# Fitting two helices to a HicB family nuclease

A phenylalanine on a β-strand is the landmark of this site on a putative RNase H-like HicB family nuclease from Pseudomonadota. Beside it runs a helix with both hydrophobic and acidic side chains, and an acidic loop lies nearby.

Target: MRYPIAIELGDEEHCYGVVVPDLPGCFSSGDSIDDAITNAHEAVMLHLESYLDQGLAFPKPLPIDEHRKNPEFDGWVWAMVSVDLSQLDDNVERVNITVPKRVLRVIDEGAKRAGENRSSFLAKAGLDAARVALEAAIK

Starting binder, 66 residues: SLQKMIRKLRKLVKIMRRVKKSKPPKKYILEQMEWFEEQMALLNDEDYQKILKIYNKEMKEVMKGL

Predicted starting complex, target first:
């Protein structure tokens, strides 16, 4: 999953400023564009952890072309921050579930093809399904 | 949990100190504060009072010179 970031170019007196438009209150900065991207990843992960802790769906990232319509970002540089759910600093909870054997076999084959273990595959699939259900309730 | 919130506060303060160096519009600092205050509000009363004391101390330092 990717979130666009807007980077305000720095000068001799100011470092680079970063805004994550799809995550309210998520700001960062850096001494270079590369540094700004690295620091933005940390800020994004902190914000996403809080959505996860509250059982809320992650905000859906909009395309850069939609965000560029906001004149606040005129002249800013755009980049993308990739999020891997396994990178979230979260307290891993061990759970026991009962799954029909035939269903579990299909799940394990899907996980294998995706290059994931069973737990990672289930967590991703469950989060995606939860997002869809939460979005449908808003309509 | 209180310990998870303290860890998040430490990360936020590190981020805010870096953001302050970019001399951002004051509204960005206030938005970061509001975001974390919303997280704090989810704690029980005892844990809220504990984190609030630490938070107020850290935010006074962050707001210094803005």
């Amino acid at each position: 999953m990717r979130y666009p970031i807007a980077i305000e170019l720095g000068d001799e007196e100011h470092c680079y400023g970063v805004v994550v438009p799809d995550l309210p209150g998520c700001f960062s900065s850096g001494d270079s564009i590369d540094d700004a991207i690295t620091n933005a990843h940390e800020a994004v992960m902190l914000h996403l952890e809080s959505y996860l802790d509250q059982g809320l769906a992650f905000p859906k990232p909009l395309p850069i072309d939609e965000h560029r319509k906001n004149p606040e970002f005129d002249g800013w540089v755009w980049a993308m921050v990739s999020v891997d759910l396994s990178q979230l600093d979260d307290n891993v909870e061990r759970v026991n579930i009962t799954v029909p054997k035939r269903v579990l076999r299909v799940i394990d084959e899907g996980a294998k093809r995706a290059g994931e273990n069973r737990s990672s595959f289930l967590a991703k699939a469950g989060l995606d399904a939860a997002r869809v259900a939460l979005e449908a309730a808003i309509k | 949990s209180l310990q998870k919130m303290i860890r998040k506060l430490r990360k936020l303060v590190k981020i805010m100190r870096r953001v302050k160096k970019s001399k951002p519009p004051k509204k960005y600092i206030l938005e970061q504060m509001e975001w974390f205050e919303e997280q704090m509000a989810l704690l029980n009363d005892e844990d809220y009072q504990k984190i609030l004391k630490i938070y107020n101390k850290e935010m006074k330092e962050v707001m210094k010179g803005l």

The structures are all predictions, and each verdict on binding is computed from them rather than measured.

Binder helix 1 follows the target helix, offering basic residues to its E42, E49 and D53. After a short loop, binder helix 2 covers the target's phenylalanine, F27, and reaches its H47 and Q54. Each step is compared with the parent, the best design so far, and its changes are kept only if it ranks higher.

## The contact faces of the two helices

Step 1, K8Y + R18H, ranks lower. Binder K8 has salt-bridged to target D53 and hydrogen-bonded to S50, whereas tyrosine only rests against target L46. The histidine stays near target S29 but loses the arginine's salt bridge to E42, and the binder shifts. Either lost charge pair could be responsible.

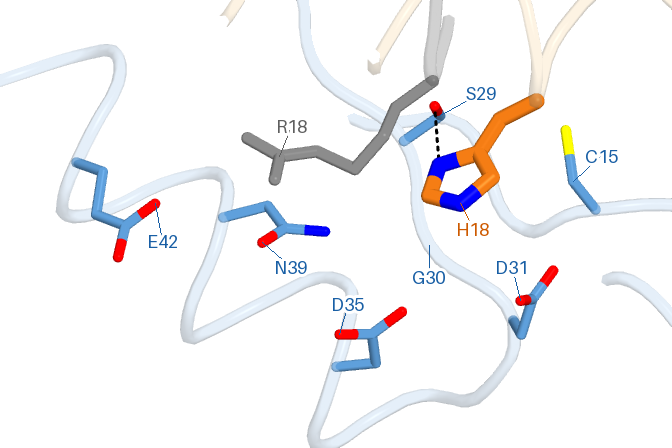
R18H near target S29, N39 and E42, with the old side chain gray, the new one orange and target residues blue. In every panel, a dashed line is a polar contact in that particular model; the text follows the consensus of the predictions, so the two can differ.

Step 2, R18S + Y28I, ranks far worse, and the model cannot place the binder with confidence. Serine is too short to span the gap to target E42. Isoleucine lacks both the ring that binder Y28 lays on target V19 and F27 and the hydroxyl it offers to E72.

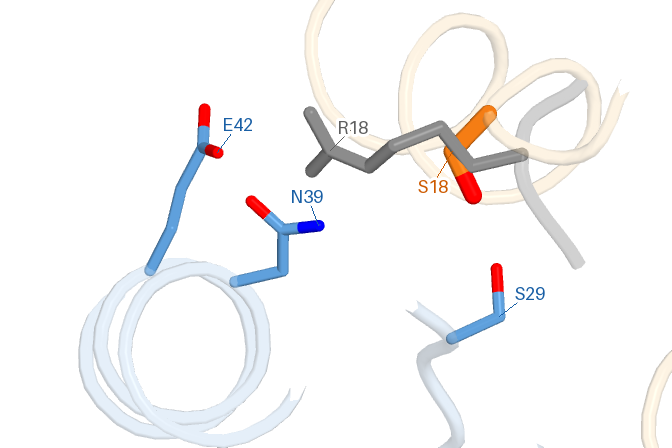
R18S, overlaid on the parent's pose, with target S29, N39 and E42.

With K27P + Y28E, step 3 is much less likely to bind, by the model, and again has no reliable pose. Binder K27 only grazes target E72, but proline could distort helix 2. Glutamate at 28 would also bring a charge to the target's hydrophobic V19 and F27.

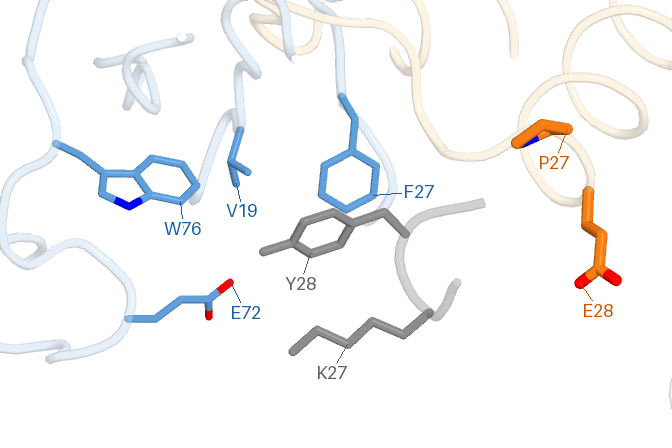
K27P + Y28E, overlaid on the parent's pose, with target V19, F27, E72 and W76.

K11W + E31K ranks worse in step 4. The tryptophan extends the lysine's contact with target L46 to E42 and A43, but the new K31 leaves target F27, and binder K8 loses its salt bridge to D53. The added packing apparently does not make up for those losses.

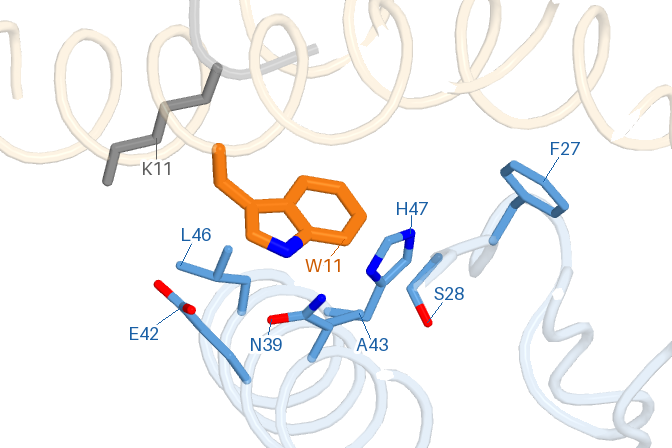
K11W beside target E42, A43 and L46.

In step 5, R7M + Q39R ranks about level with the parent. Methionine gives up the salt bridge to target E49, while the new arginine on helix 2 keeps the glutamine's hydrogen bond to target Q54 and adds packing. Either both positions are tolerant or the effects cancel.

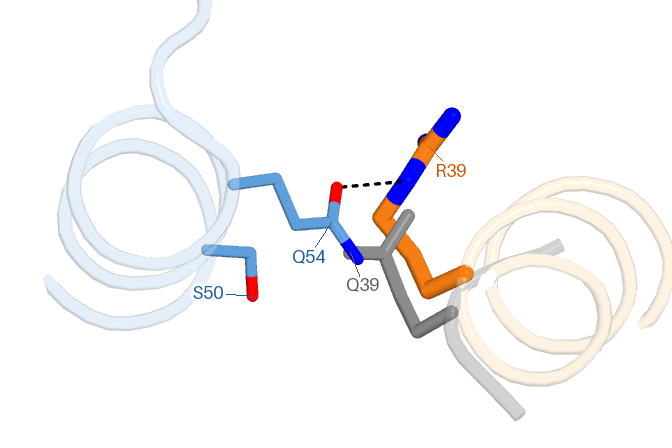
Q39R with target S50 and Q54.

Step 6, K21Y + W35N, ranks far lower, with no dependable placement. Binder K21 hardly meets target C15, whereas binder W35 lies against target L46 and H47 and hydrogen-bonds to the histidine. Losing that broad ring is the likelier cause, since asparagine cannot cover the same surface.

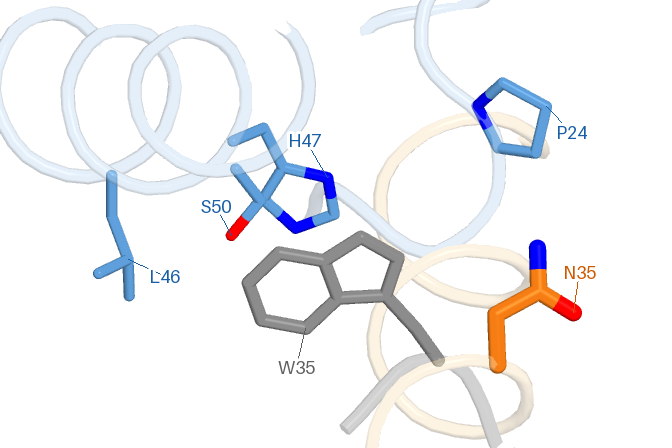
W35N, overlaid on the parent's pose, with target L46, H47 and S50.

Step 7 reverses two charges with K4E + R18E and ranks lower. The salt bridges from binder position 4 to target D53 and from 18 to target E42 both go, although the backbone hydrogen bond with target S29 survives. Glutamates are probably unwelcome opposite so acidic a helix.

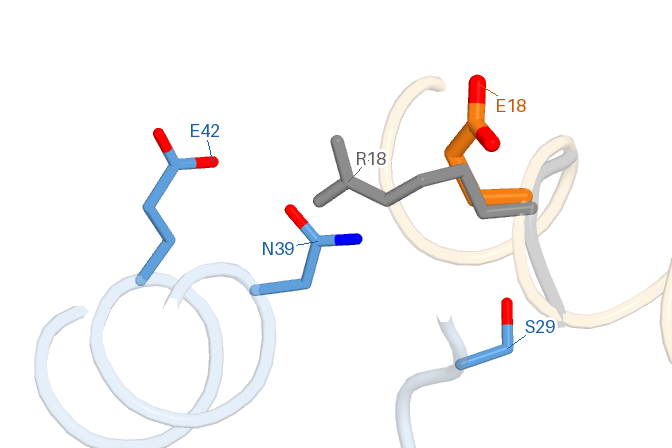
R18E with target S29, N39 and E42.

## The connecting loop and its flanking helices

S22R, in step 8, ranks higher. The serine in the binder's loop touches only target C15. Arginine stretches along the target's E13, H14 and C15 and hydrogen-bonds to the backbone of its D11 and D31. Binder V19 loses some packing, but a long, positive hydrogen-bond donor seems to suit this acidic corner. This design becomes the parent.

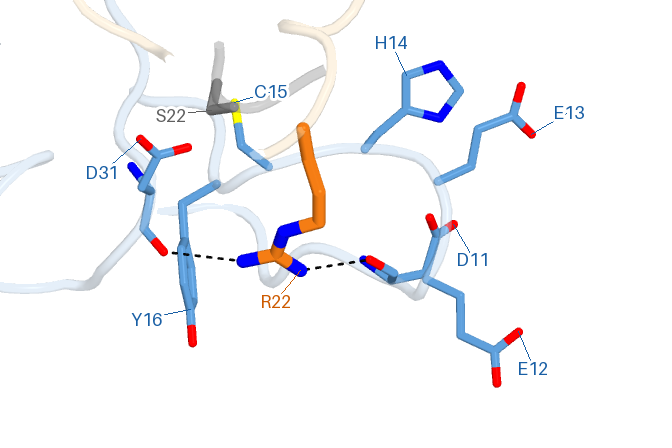
S22R with target D11 through Y16 and D31, the old binder overlaid on the new pose.

Step 9, L12F + Y28N, ranks much worse and yields no trustworthy pose. In this parent, binder Y28 covers target G17, V19 and F27 and hydrogen-bonds to E8, a spread too wide for asparagine. Phenylalanine may also crowd the spot where binder L12 meets target L46.

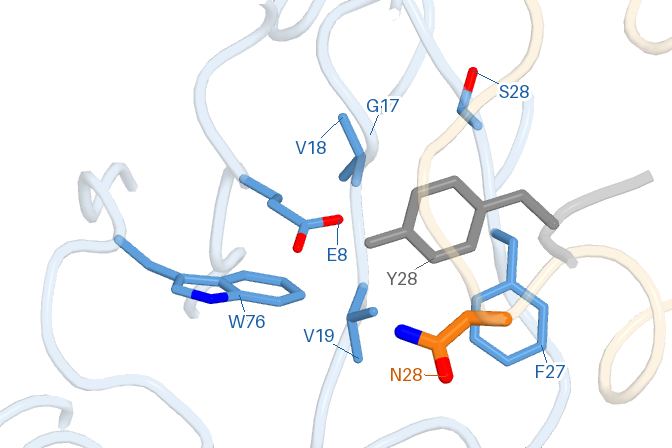
Y28N with target E8, G17, V19 and F27.

By the model, step 10's R22K + E31Q is more likely to bind, and both changes carry forward. Lysine keeps the hydrogen bond to the target's D11 backbone, loses the one to D31 and adds contact with E12. Glutamine lies on target F27 just as glutamate does. Removing a negative charge near an acidic target may help, but the contacts give no clear explanation.

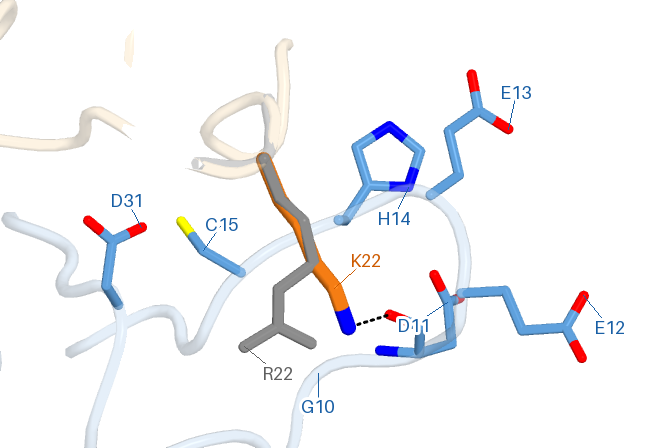
R22K along target G10 through C15, with D31 nearby.

K4Y + K11R ranks far lower in step 11. Tyrosine trades the salt bridge to target D53 for packing on L46 and S50. The arginine pairs with target E42 in place of E49 and hydrogen-bonds to target S28 and N39. However, the binder shifts and its K8 loses target E49, S50 and D53, which plausibly outweighs the new bonds.

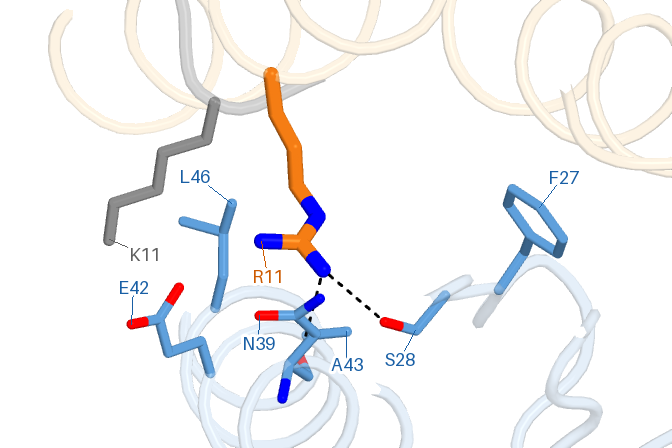
K11R with target S28, N39, E42 and A43, the old binder overlaid on the new pose.

Step 12, K21N alone, ranks worse. The lysine at the end of binder helix 1 lies against target D31 and shares a backbone hydrogen bond with it, while asparagine scarcely reaches it. Length and positive charge probably both help beside this aspartate.

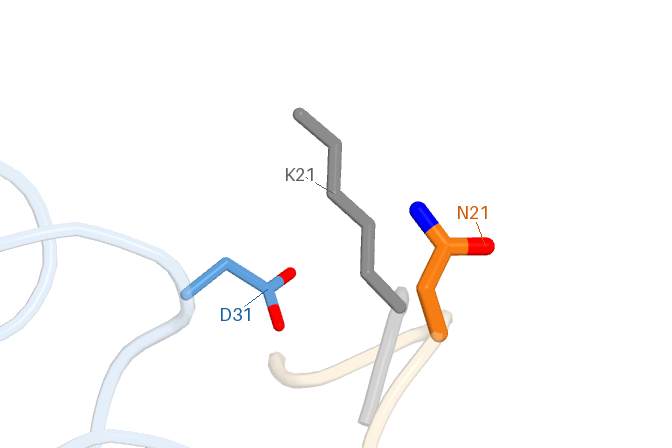
K21N beside target D31.

For K4Y + I15K, step 13, the ranking is far lower and the pose uncertain. Binder I15 nestles among target S28, N39, E42 and A43, where a lysine would probably have to bury its charge. K4Y is shared with step 11, though, so position 15 cannot take all the blame.

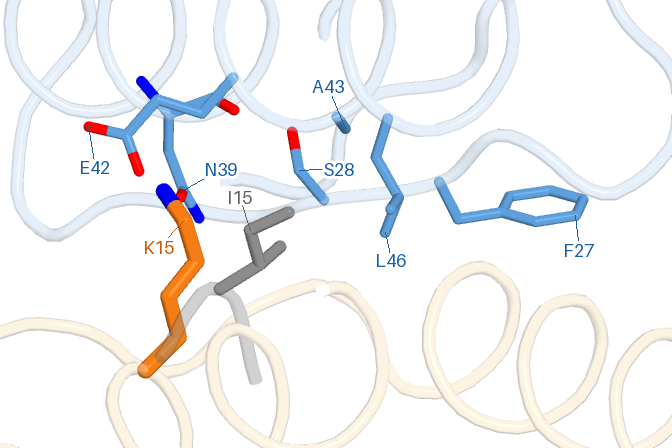
I15K, overlaid on the parent's pose, with target S28, N39, E42 and A43.

## The target's strands and acidic rim

Step 14, K22R + P24N, ranks better and becomes the parent. The pose shifts, and the restored arginine moves from the target's loop to its strands, salt-bridging to E8, lying on G17 and hydrogen-bonding to the backbone of V18 and S28. Binder K21 now pairs backbone to backbone with target C15. The proline has made only glancing contacts and the asparagine makes no lasting ones, so any benefit there is presumably indirect, perhaps a freer loop.

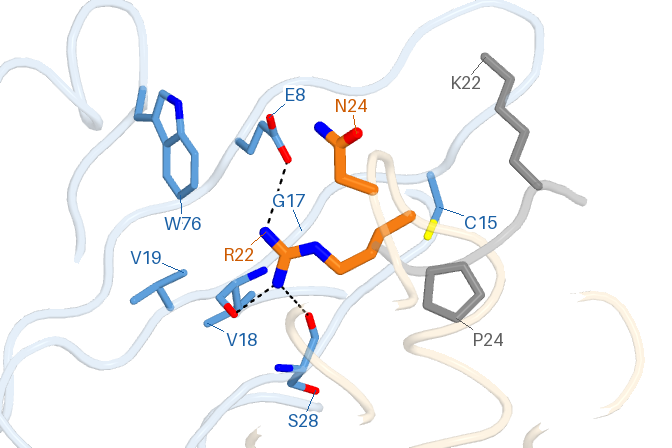
K22R + P24N with target E8, G17, V18 and S28, the old binder overlaid on the new pose.

K23I leaves the ranking essentially unchanged in step 15. Isoleucine keeps contact with target E8 and H14 but loses the lysine's salt bridge to target D11 and its hydrogen bond to the L9 backbone. Those bonds appear dispensable, perhaps because water competes for them.

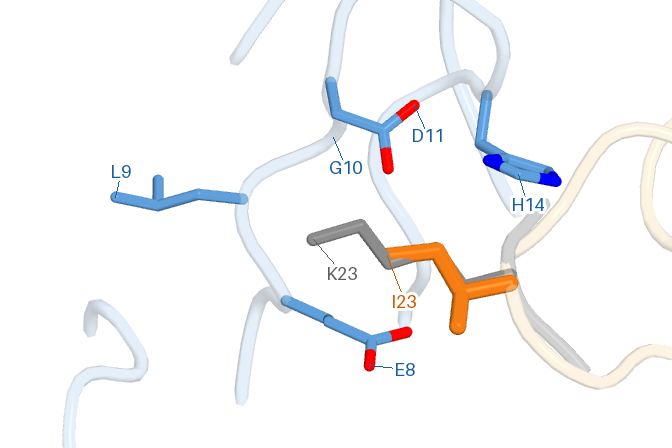
K23I with target E8, L9, G10, D11 and H14.

Step 16, K4L, also ranks about the same. The salt bridge to target D53 disappears, and leucine finds no stable partner. That pairing evidently matters little by itself, which suggests that its loss alone does not explain steps 7, 11 and 13.

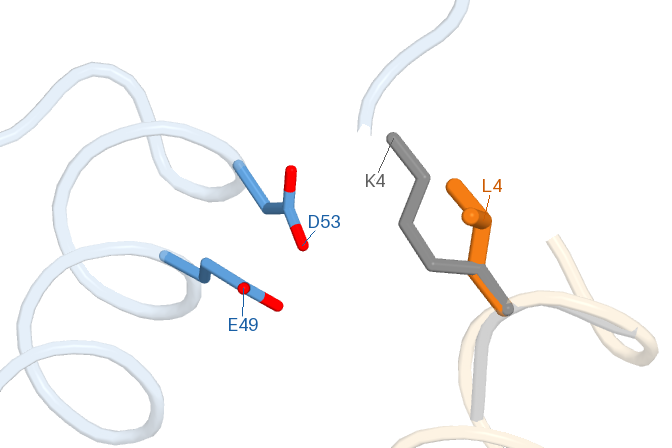
K4L near target E49 and D53.

With I15T + R18F, step 17 ranks much lower. The smaller, polar threonine touches target S28 instead of A43. Phenylalanine keeps the backbone hydrogen bond with target S29 but loses the arginine's contact with N39 and salt bridge to E42. Binder helix 1 thus gives up both a hydrophobic contact and a charge pair.

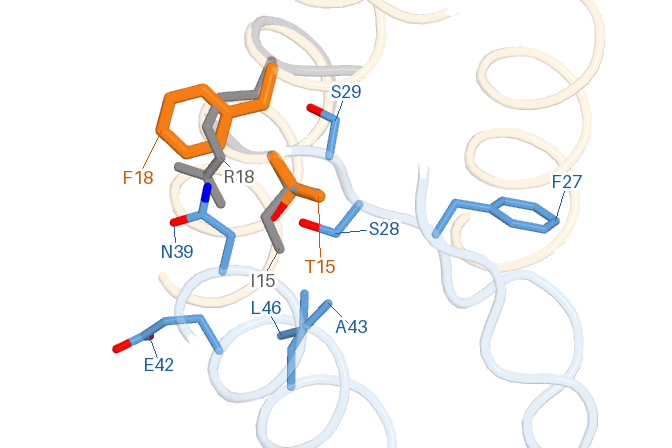
I15T + R18F with target S28, S29, N39, E42 and A43.

R22L + K23M makes step 18 less likely to bind, by the model. Leucine rests on target C15, G17 and S29 but cannot supply the arginine's salt bridge or hydrogen bonds, and methionine retains only target H14. Binder K21 also loses its backbone pairing. Since position 23 tolerates isoleucine, position 22 is the stronger suspect.

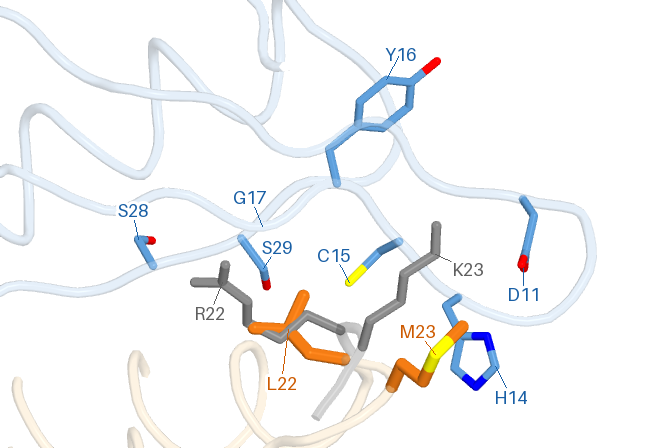
R22L + K23M with target D11, H14, C15, G17 and S29.

Step 19, R22W + L42R, ranks on a par with the parent. Tryptophan replaces the salt bridge to target E8 with a hydrogen bond and spreads over the target's G17, V18, V19, F27 and W76. The new arginine keeps the leucine's contact with target Q54 and adds a hydrogen bond. Broad packing may substitute for charge at binder position 22, though the second change could be masking a cost.

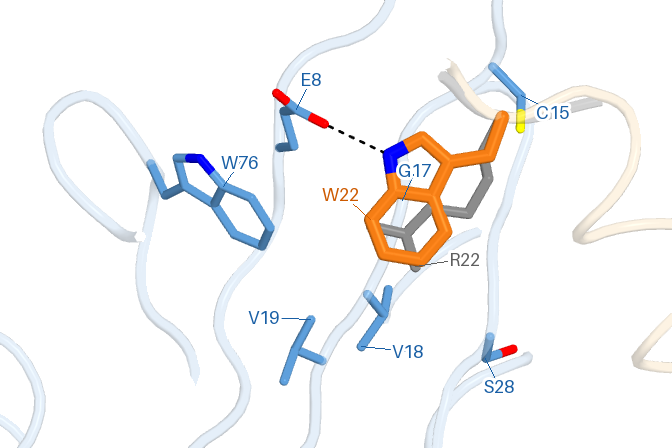
R22W with target E8, G17, V18, V19 and W76.

## What the surface asks of a binder

The best design comes from step 14 and carries S22R + P24N + E31Q. It ranks far higher than the start, and its interface is predicted with confidence.

Final binder: SLQKMIRKLRKLVKIMRRVKKRKNPKKYILQQMEWFEEQMALLNDEDYQKILKIYNKEMKEVMKGL

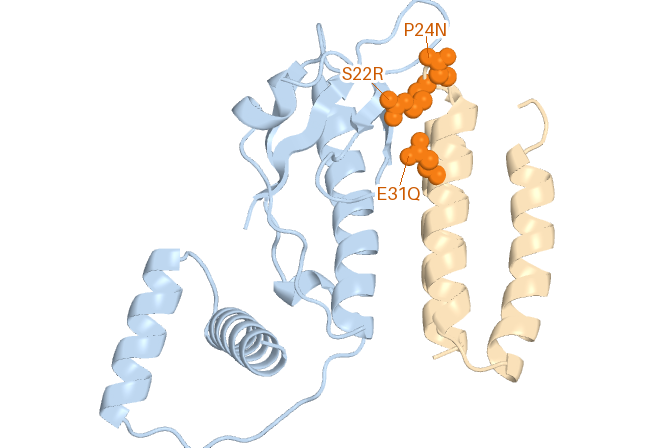
The final complex, with the target pale blue, the binder pale orange and side chains that differ from the start as orange spheres.

The predictions favor a hydrophobic center: binder Y28 over target V19 and F27, binder W35 on target L46 and H47, and binder I15 against target A43. Around it they favor long basic side chains, especially binder R18 for target E42 and binder K8 for target D53. Every replacement at these five positions ranks lower, but always alongside a second change, so their individual shares are inferred.

The clearest single-change evidence lies around the binder's loop, where arginine outranks serine at 22 and lysine outranks asparagine at 21. Position 22 seems to want a long hydrogen-bond donor, and lysine and tryptophan also fit that description. N24 and Q31 belong to the best design, though neither is tested alone. Binder positions 4 and 23 can each lose a salt bridge with little predicted effect.

The modelled results argue against shrinking the binder's aromatic anchors, putting polar side chains at its position 15, facing the target's acidic helix with glutamates, or adding bulk that pulls binder K8 from its partners.